Mutational analysis of a minibinder against a DUF4189 protein

The target, a DUF4189 domain-containing protein from Gammaproteobacteria: MKKSLKHLLCLGLLGLSGSVYAEGGSCPSGYYPVGGQGAQGCAPIPNYNNGRQQGGSQPPPRPTGYWVKTWGAIAPSPKGGVLGTAVGADSKAEAERLALADCKKKGGQSCQVDLAYHNQCAAMILGDKTYNVAHAASVDEASRIGIKLCYNKNGACSVYYSACTEPRFVKY

The starting design, a 66-residue minibinder: DENPNVVNGRPAEKIDALLAQHPELEAEAERAAEAAPSVPGVSPEQERKFRRIMARQAMVEELLEQ

This is the structural model for those sequences.
Amino acid sequence: MKKSLKHLLCLGLLGLSGSVYAEGGSCPSGYYPVGGQGAQGCAPIPNYNNGRQQGGSQPPPRPTGYWVKTWGAIAPSPKGGVLGTAVGADSKAEAERLALADCKKKGGQSCQVDLAYHNQCAAMILGDKTYNVAHAASVDEASRIGIKLCYNKNGACSVYYSACTEPRFVKY
Amino acid sequence: DENPNVVNGRPAEKIDALLAQHPELEAEAERAAEAAPSVPGVSPEQERKFRRIMARQAMVEELLEQ
Repeated sequence: MKKSLKHLLCLGLLGLSGSVYAEGGSCPSGYYPVGGQGAQGCAPIPNYNNGRQQGGSQPPPRPTGYWVKTWGAIAPSPKGGVLGTAVGADSKAEAERLALADCKKKGGQSCQVDLAYHNQCAAMILGDKTYNVAHAASVDEASRIGIKLCYNKNGACSVYYSACTEPRFVKY
Repeated sequence: DENPNVVNGRPAEKIDALLAQHPELEAEAERAAEAAPSVPGVSPEQERKFRRIMARQAMVEELLEQ
């Protein structure tokens, strides 16, 4: 009874809230968000000069394409002692398959994906006994957080592998 | 001591505990590390560390399957 009334109010609020959603806001300088129908990306602003905007009342240029996410993955194999990796894949599943294929090609006999990530960087950190994999917006940040946690269990921690998977621009 | 952006490998204490019951396997892991091939762009010491960690994990996984 009272629960039914609350559900009706929530439906009304959801309708109003959904109409004001804006995409993006994480684009680098000189880029604008595109793909507001579930695709996420940043398109370059034509003729943009870093640190200077086109002055006056000139309208912003039309986008020439959109950015789509890309995926990477890290797949070590304890048996065979190898590391498989992938970056730039169109989906999580593709990145995982490519990393596993890379691992098997190198002689891995127990390949398994430890991390799949998108539009970010990753690092594999080795200690003296164990390892971890970390991801963040940059290699430096992924390395820092991975090393910090590595020292909780290990004495000598260092980066063995790092990579980034950057969004891909798709022209109209 | 947790970070959602970090995925830990196998815990060191679990591996150490199992290898303490099987001390001959640590020598085998070290032999696997010493047999590591050269990898371009990776120092020999880092490749040894990687192979040692992988070999220990492989041997622990074999023990757990028995």

The binder meets the target in two main places. Its short strand and flanking loops, through N5, V7 and G9, pair with the backbone of target H135, V133 and Y131. Its third helix lies across a largely hydrophobic surface that includes target P78, L83, M124, L126 and Y160. All structures and outcomes described here are computed from models of the interface, and none is measured. Each trial modifies the incumbent, the best design so far.

Trial 1 makes F50L in the third helix, where phenylalanine nestles among target G81, V82, L83, M124, L126 and Y160. Predicted affinity falls. Leucine reaches only target L126 and Y160, which suggests that it is too small to fill the pocket.

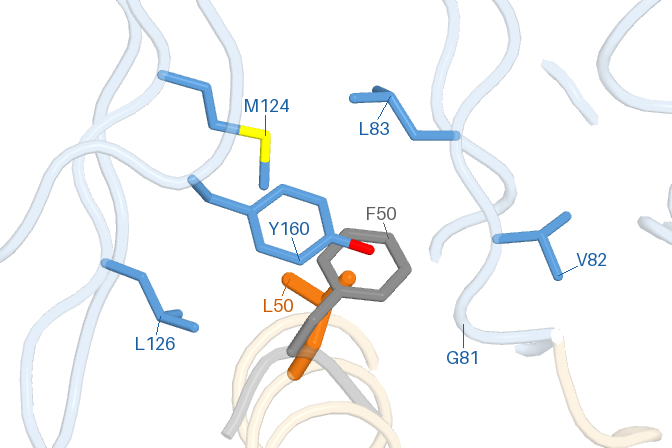
F50L, with the old side chain in gray, the new one in orange, and target G81, V82, L83, M124, L126 and Y160 in blue. Dashes in these pictures mark polar contacts in a single prediction; the text follows the consensus of the predictions, so the two can differ.

Trial 2 combines V6M and E47K. The strand valine rests against target N132, A134, I145 and L149, while the third-helix glutamate hydrogen-bonds to target Y160. The pair is predicted to be damaging. Both new side chains merely graze the target, and backbone bonds to target V133 and H135 disappear. Methionine may unseat the strand, although either mutation could be responsible.

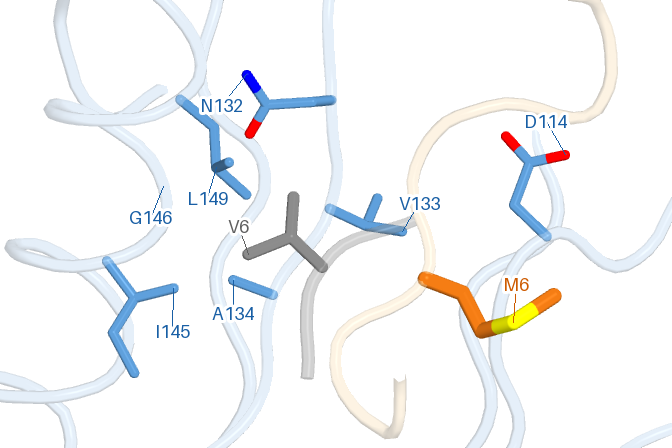
V6M near target N132, A134, I145 and L149.

Trial 3 introduces Q46W in the third helix, replacing a glutamine that touches target Y160 and hydrogen-bonds to target S158 and the V159 backbone. Predicted affinity drops. Tryptophan keeps only the Y160 contact, and the binder's strand also loses backbone pairing. A bulky ring seems a poor substitute for these polar interactions.

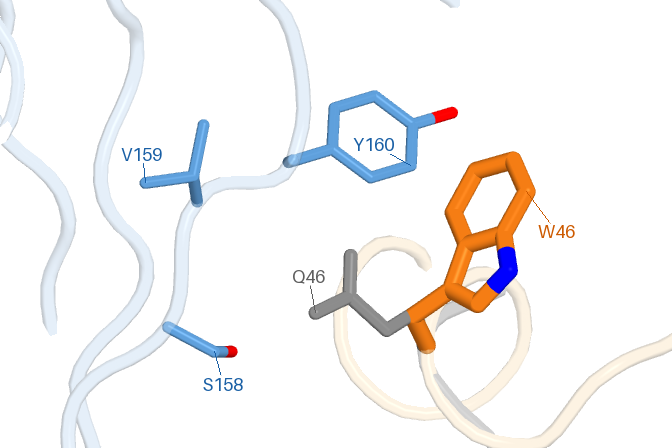
Q46W beside target S158, V159 and Y160.

Trial 4 tests I53Y, at a third-helix position lying against target L126, K129 and T130. The mutation is predicted to be damaging. Tyrosine exchanges target L126 for Y131, while binder D16 loses its salt bridge to target K129 and binder Q46 its bond to target S158. The larger ring may disturb the seating of the helix.

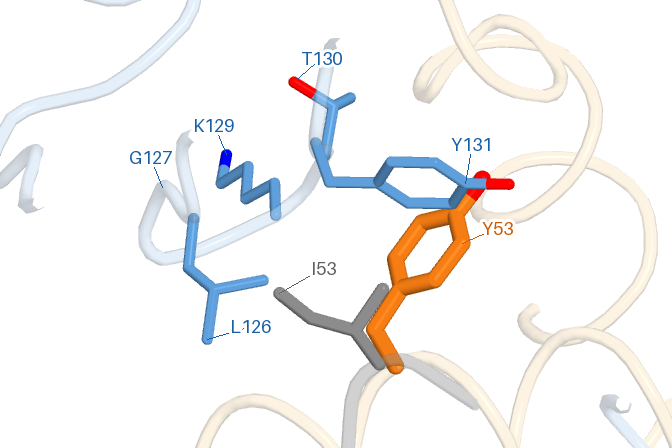
I53Y among target L126, K129, T130 and Y131.

Trial 5 pairs V6Q with F50L, altering both the valine against target I145 and L149 and the phenylalanine in the pocket around target M124. Predicted affinity falls sharply, and the binder can no longer be placed reliably. The loss exceeds that of F50L alone, plausibly because both hydrophobic anchors are weakened at once.

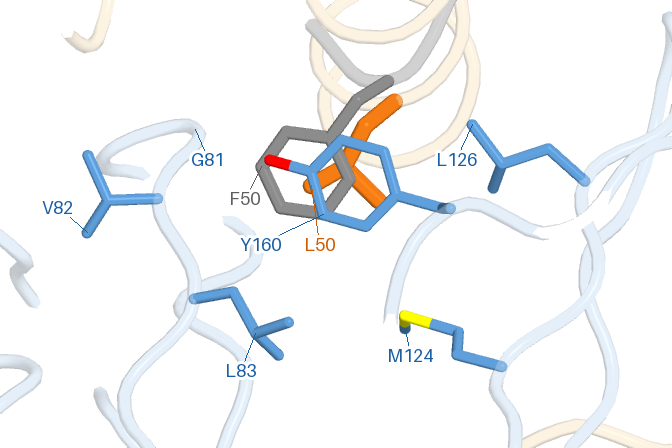
F50L with target G81, V82, L83, M124, L126 and Y160.

Trial 6 makes D16S in the first helix and E62K in the third, where the acids form salt bridges with target K129 and K79, respectively. The pair is predicted to be tolerated, and the starting design remains the incumbent. Neither replacement holds a persistent contact, so these bridges appear to add little, as is common for exposed charge pairs.

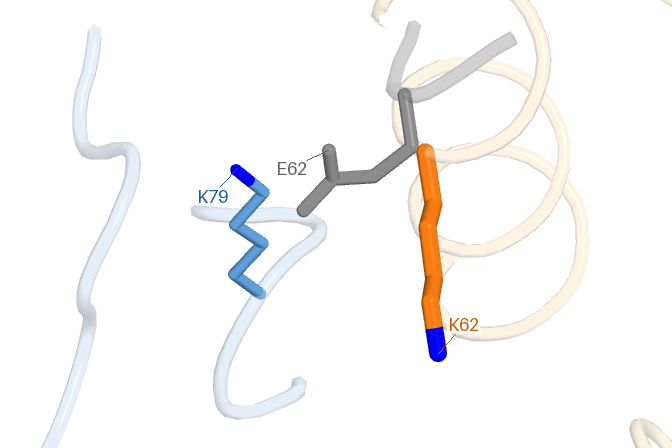
E62K and target K79.

Trial 7 introduces P11S in the loop after the strand, where proline only brushes target T130. Predicted affinity rises, and this design becomes the incumbent. Serine has no lasting contact itself, but neighboring binder R10 now meets target P78 and hydrogen-bonds to target Q112. Removing proline's backbone constraint probably lets the loop bring the arginine into place.

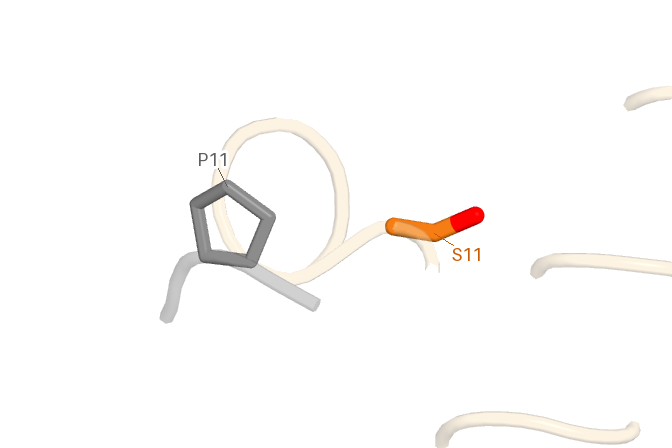
P11S, with the old binder overlaid on the new pose and no target residue near enough to draw.

Trial 8 tests V6I, with the strand valine now set against target N132, I145, G146 and L149. This conservative mutation is predicted to be damaging. Isoleucine keeps similar company, trading target G146 for A134. The contacts offer no clear explanation, though the space may be too tight for an extra carbon.

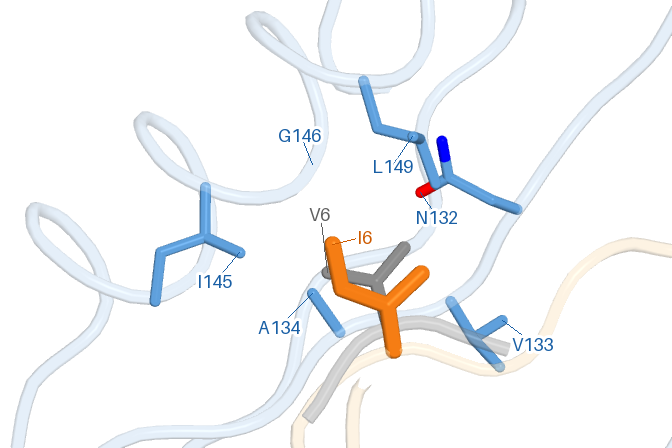
V6I among target N132, A134, I145, G146 and L149.

Trial 9 makes F50Y in the pocket lined by target L83, M124, L126 and Y160. Predicted affinity declines. Tyrosine retains the pocket contacts and adds a hydrogen bond to the target V82 backbone, but binder R10, M54 and A58 lose contact with target P78, G81 and K79, respectively. Burying and accommodating the hydroxyl may cost more than its bond returns.

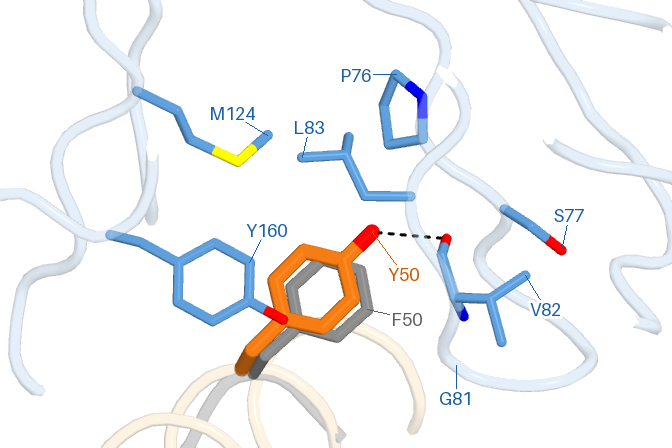
F50Y near target V82, L83, M124 and Y160, with the old binder overlaid on the new pose.

Trial 10 places D1L at the binder's N terminus, which skims target L149 and N152. Predicted affinity is essentially unchanged, and the incumbent stands. The new hydrogen bond to target N152 comes from the leucine's backbone, so the side chain probably matters little.

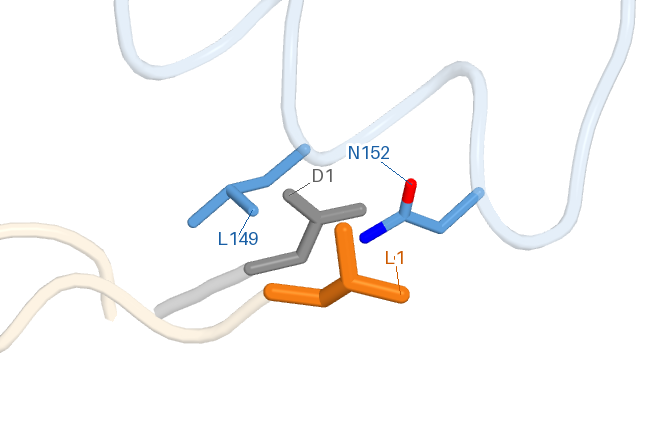
D1L near target L149 and N152, with the old binder superposed on the new pose.

Trial 11 joins F50Y, in the pocket, to M54T one helical turn away, where methionine covers target P78, G81 and Y131. The combination is predicted to be severely damaging. Tyrosine again bonds to the target V82 backbone, threonine reaches only target P78, and binder R10 leaves target P78 and Q112. Since F50Y alone costs less, the short, polar threonine likely removes useful packing.

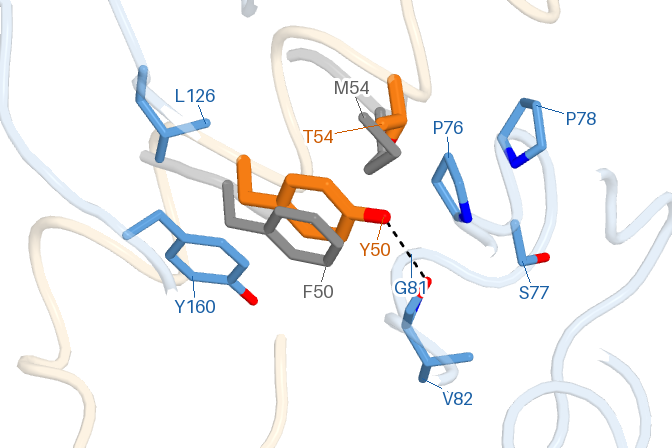
F50Y and M54T with target P78, G81, V82, L126 and Y160.

Trial 12 combines E2A and Q46H. The glutamate near the N terminus grazes target L149, and the glutamine bonds to target S158 and the V159 backbone. Predicted affinity holds about level, so neither mutation is kept. Alanine remains peripheral, while histidine preserves the S158 bond and leans on target Y160. Set beside Q46W, this suggests that a smaller ring is acceptable if it retains a polar contact.

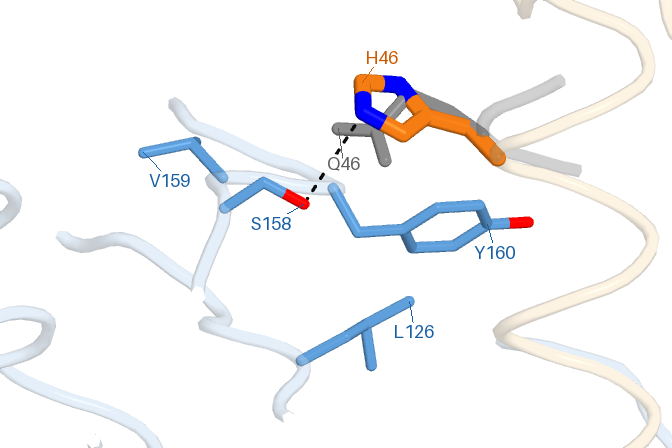
Q46H beside target L126, S158, V159 and Y160.

Trial 13 makes D16W and A55R. The first-helix aspartate rests on target K129, and the third-helix alanine lies at the fringe of target P78. The pair is predicted to be advantageous, and both enter the incumbent. Tryptophan spreads over target K129, T130, K153 and N154, and target K129 also gains a contact with binder L19 and a salt bridge with binder E26, despite the like charge of binder R56 nearby. The new arginine hardly engages the target. Broader packing by tryptophan is the likelier cause, but the mutations are not tested separately.

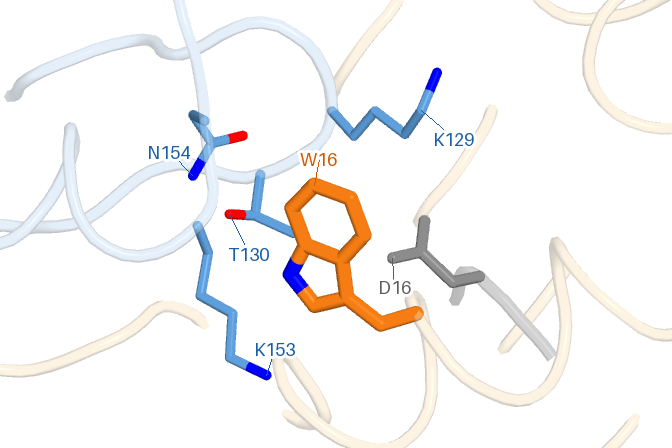
D16W with target K129, T130, K153 and N154.

Trial 14 pairs P4F, at a loop proline just within reach of target H135, with V6L, at the strand valine against target N132, I145, G146 and L149. Predicted affinity falls steeply. Both replacements make only glancing contacts, and backbone pairing with target Y131, V133 and H135 is lost. Added bulk may displace the strand, though the share of each mutation is unknown.

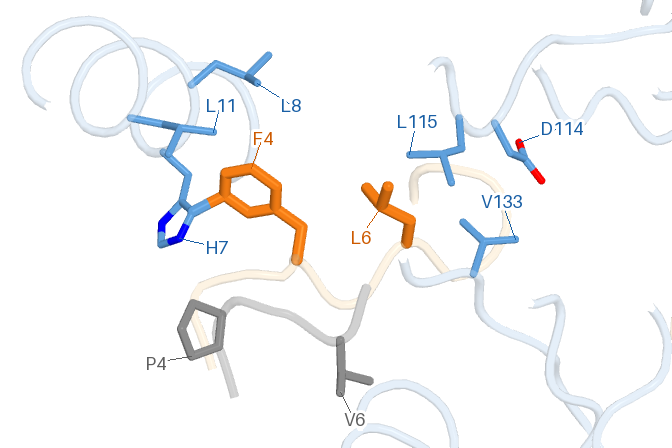
V6L and P4F near target D114, L115 and V133, with the old binder overlaid on the new pose.

Trial 15 introduces R51Q in the third helix, where arginine lies against target G81. Predicted affinity rises, and the mutation is carried forward. Glutamine keeps that contact and adds a hydrogen bond to the glycine's backbone. Its shorter, neutral side chain appears better matched to this accessible stretch of main chain.

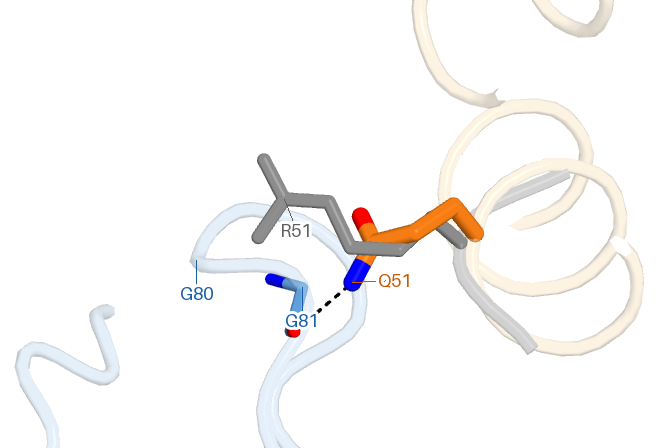
R51Q beside target G80 and G81.

Trial 16 tests E62K alone, at a third-helix glutamate that now only brushes target K79. The mutation is predicted to be damaging. Lysine finds no stable partner, and binder A12 leaves target T130, although binder S38 gains contacts around target V82. Repulsion from target K79 is conceivable, but the same mutation is tolerated alongside D16S in trial 6, and the contacts do not explain the difference.

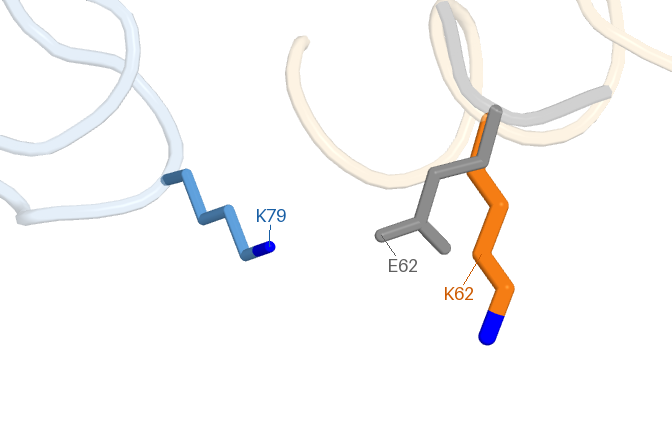
E62K with target K79.

Trial 17 combines R10E and L19M. The loop arginine hydrogen-bonds to target Q112 and forms a salt bridge with target D114, while the first-helix leucine touches target K129. Predicted affinity decreases. All these interactions vanish, and binder W16 loses target T130 and N154. An acid is probably unwelcome near target D114, although L19M may contribute.

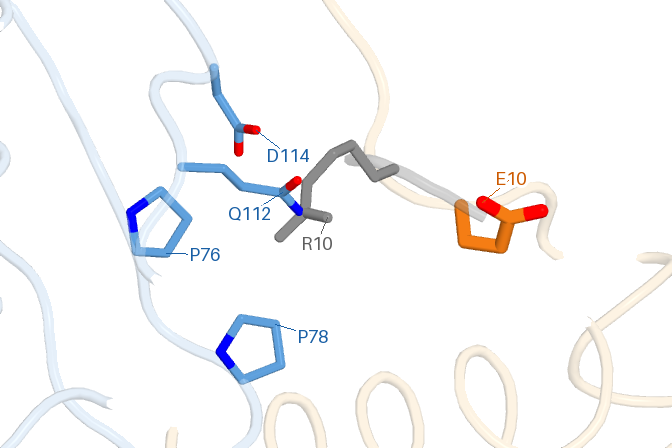
R10E with target P76, P78, Q112 and D114.

Trial 18 makes N3V and R10Q, changing a loop asparagine that skims target I145 and L149 and the arginine held by target Q112 and D114. The result is a fall in predicted affinity. Valine contacts target H135 and bonds to it through its own backbone, but glutamine has no steady partner, and binder G9 unpairs from target Y131. Together with trial 17, this points to a useful role for the arginine, though neither trial isolates it.

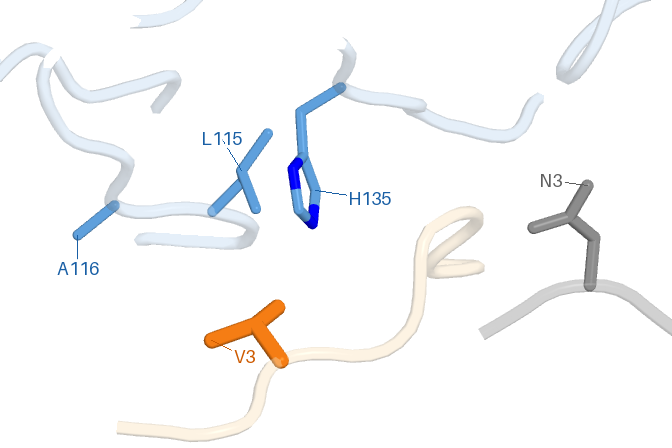
N3V near target L115, A116 and H135, with the old binder superposed on the new pose.

The best design overall is that of trial 15, carrying P11S, D16W, R51Q and A55R. Its predicted affinity is far above that of the starting design, and its interface is modelled with confidence.

Final sequence: DENPNVVNGRSAEKIWALLAQHPELEAEAERAAEAAPSVPGVSPEQERKFQRIMRRQAMVEELLEQ

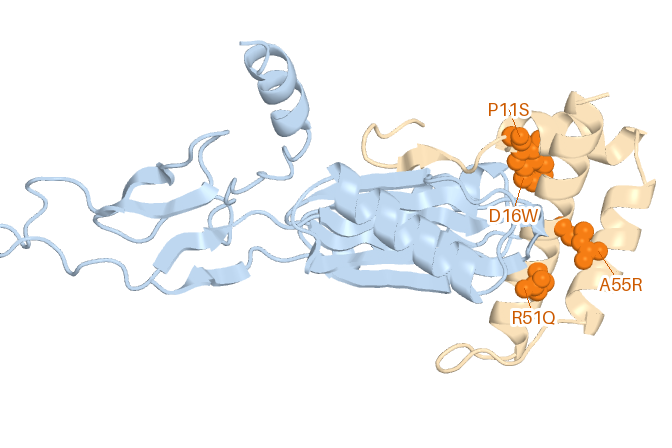
The final complex, with the target in pale blue, the binder in pale orange, and side chains that differ from the start as orange spheres.

The predictions favor a binder that preserves two closely fitted anchors. One is the strand paired with target Y131, V133 and H135, with a compact valine at binder position 6 facing target I145 and L149. The other is the third helix, with phenylalanine at position 50 supported by I53 and M54. Around them, the models favor a modestly sized hydrogen-bonding residue at 46, the retained glutamate at 47 for target Y160, and glutamine at 51 for the target G81 backbone. They also favor serine over proline at 11 and, on less direct evidence, arginine at 10 facing target Q112 and D114 and tryptophan at 16 against target K129 and K153.

The predictions argue against enlarging binder residue 6, shrinking or hydroxylating F50, shortening M54, or placing tryptophan at 46 or tyrosine at 53. Lysine at 62 brings no predicted benefit, whereas the first two positions appear permissive. A new hydrogen bond seems worthwhile only when the strand pairing and the surrounding hydrophobic packing survive it.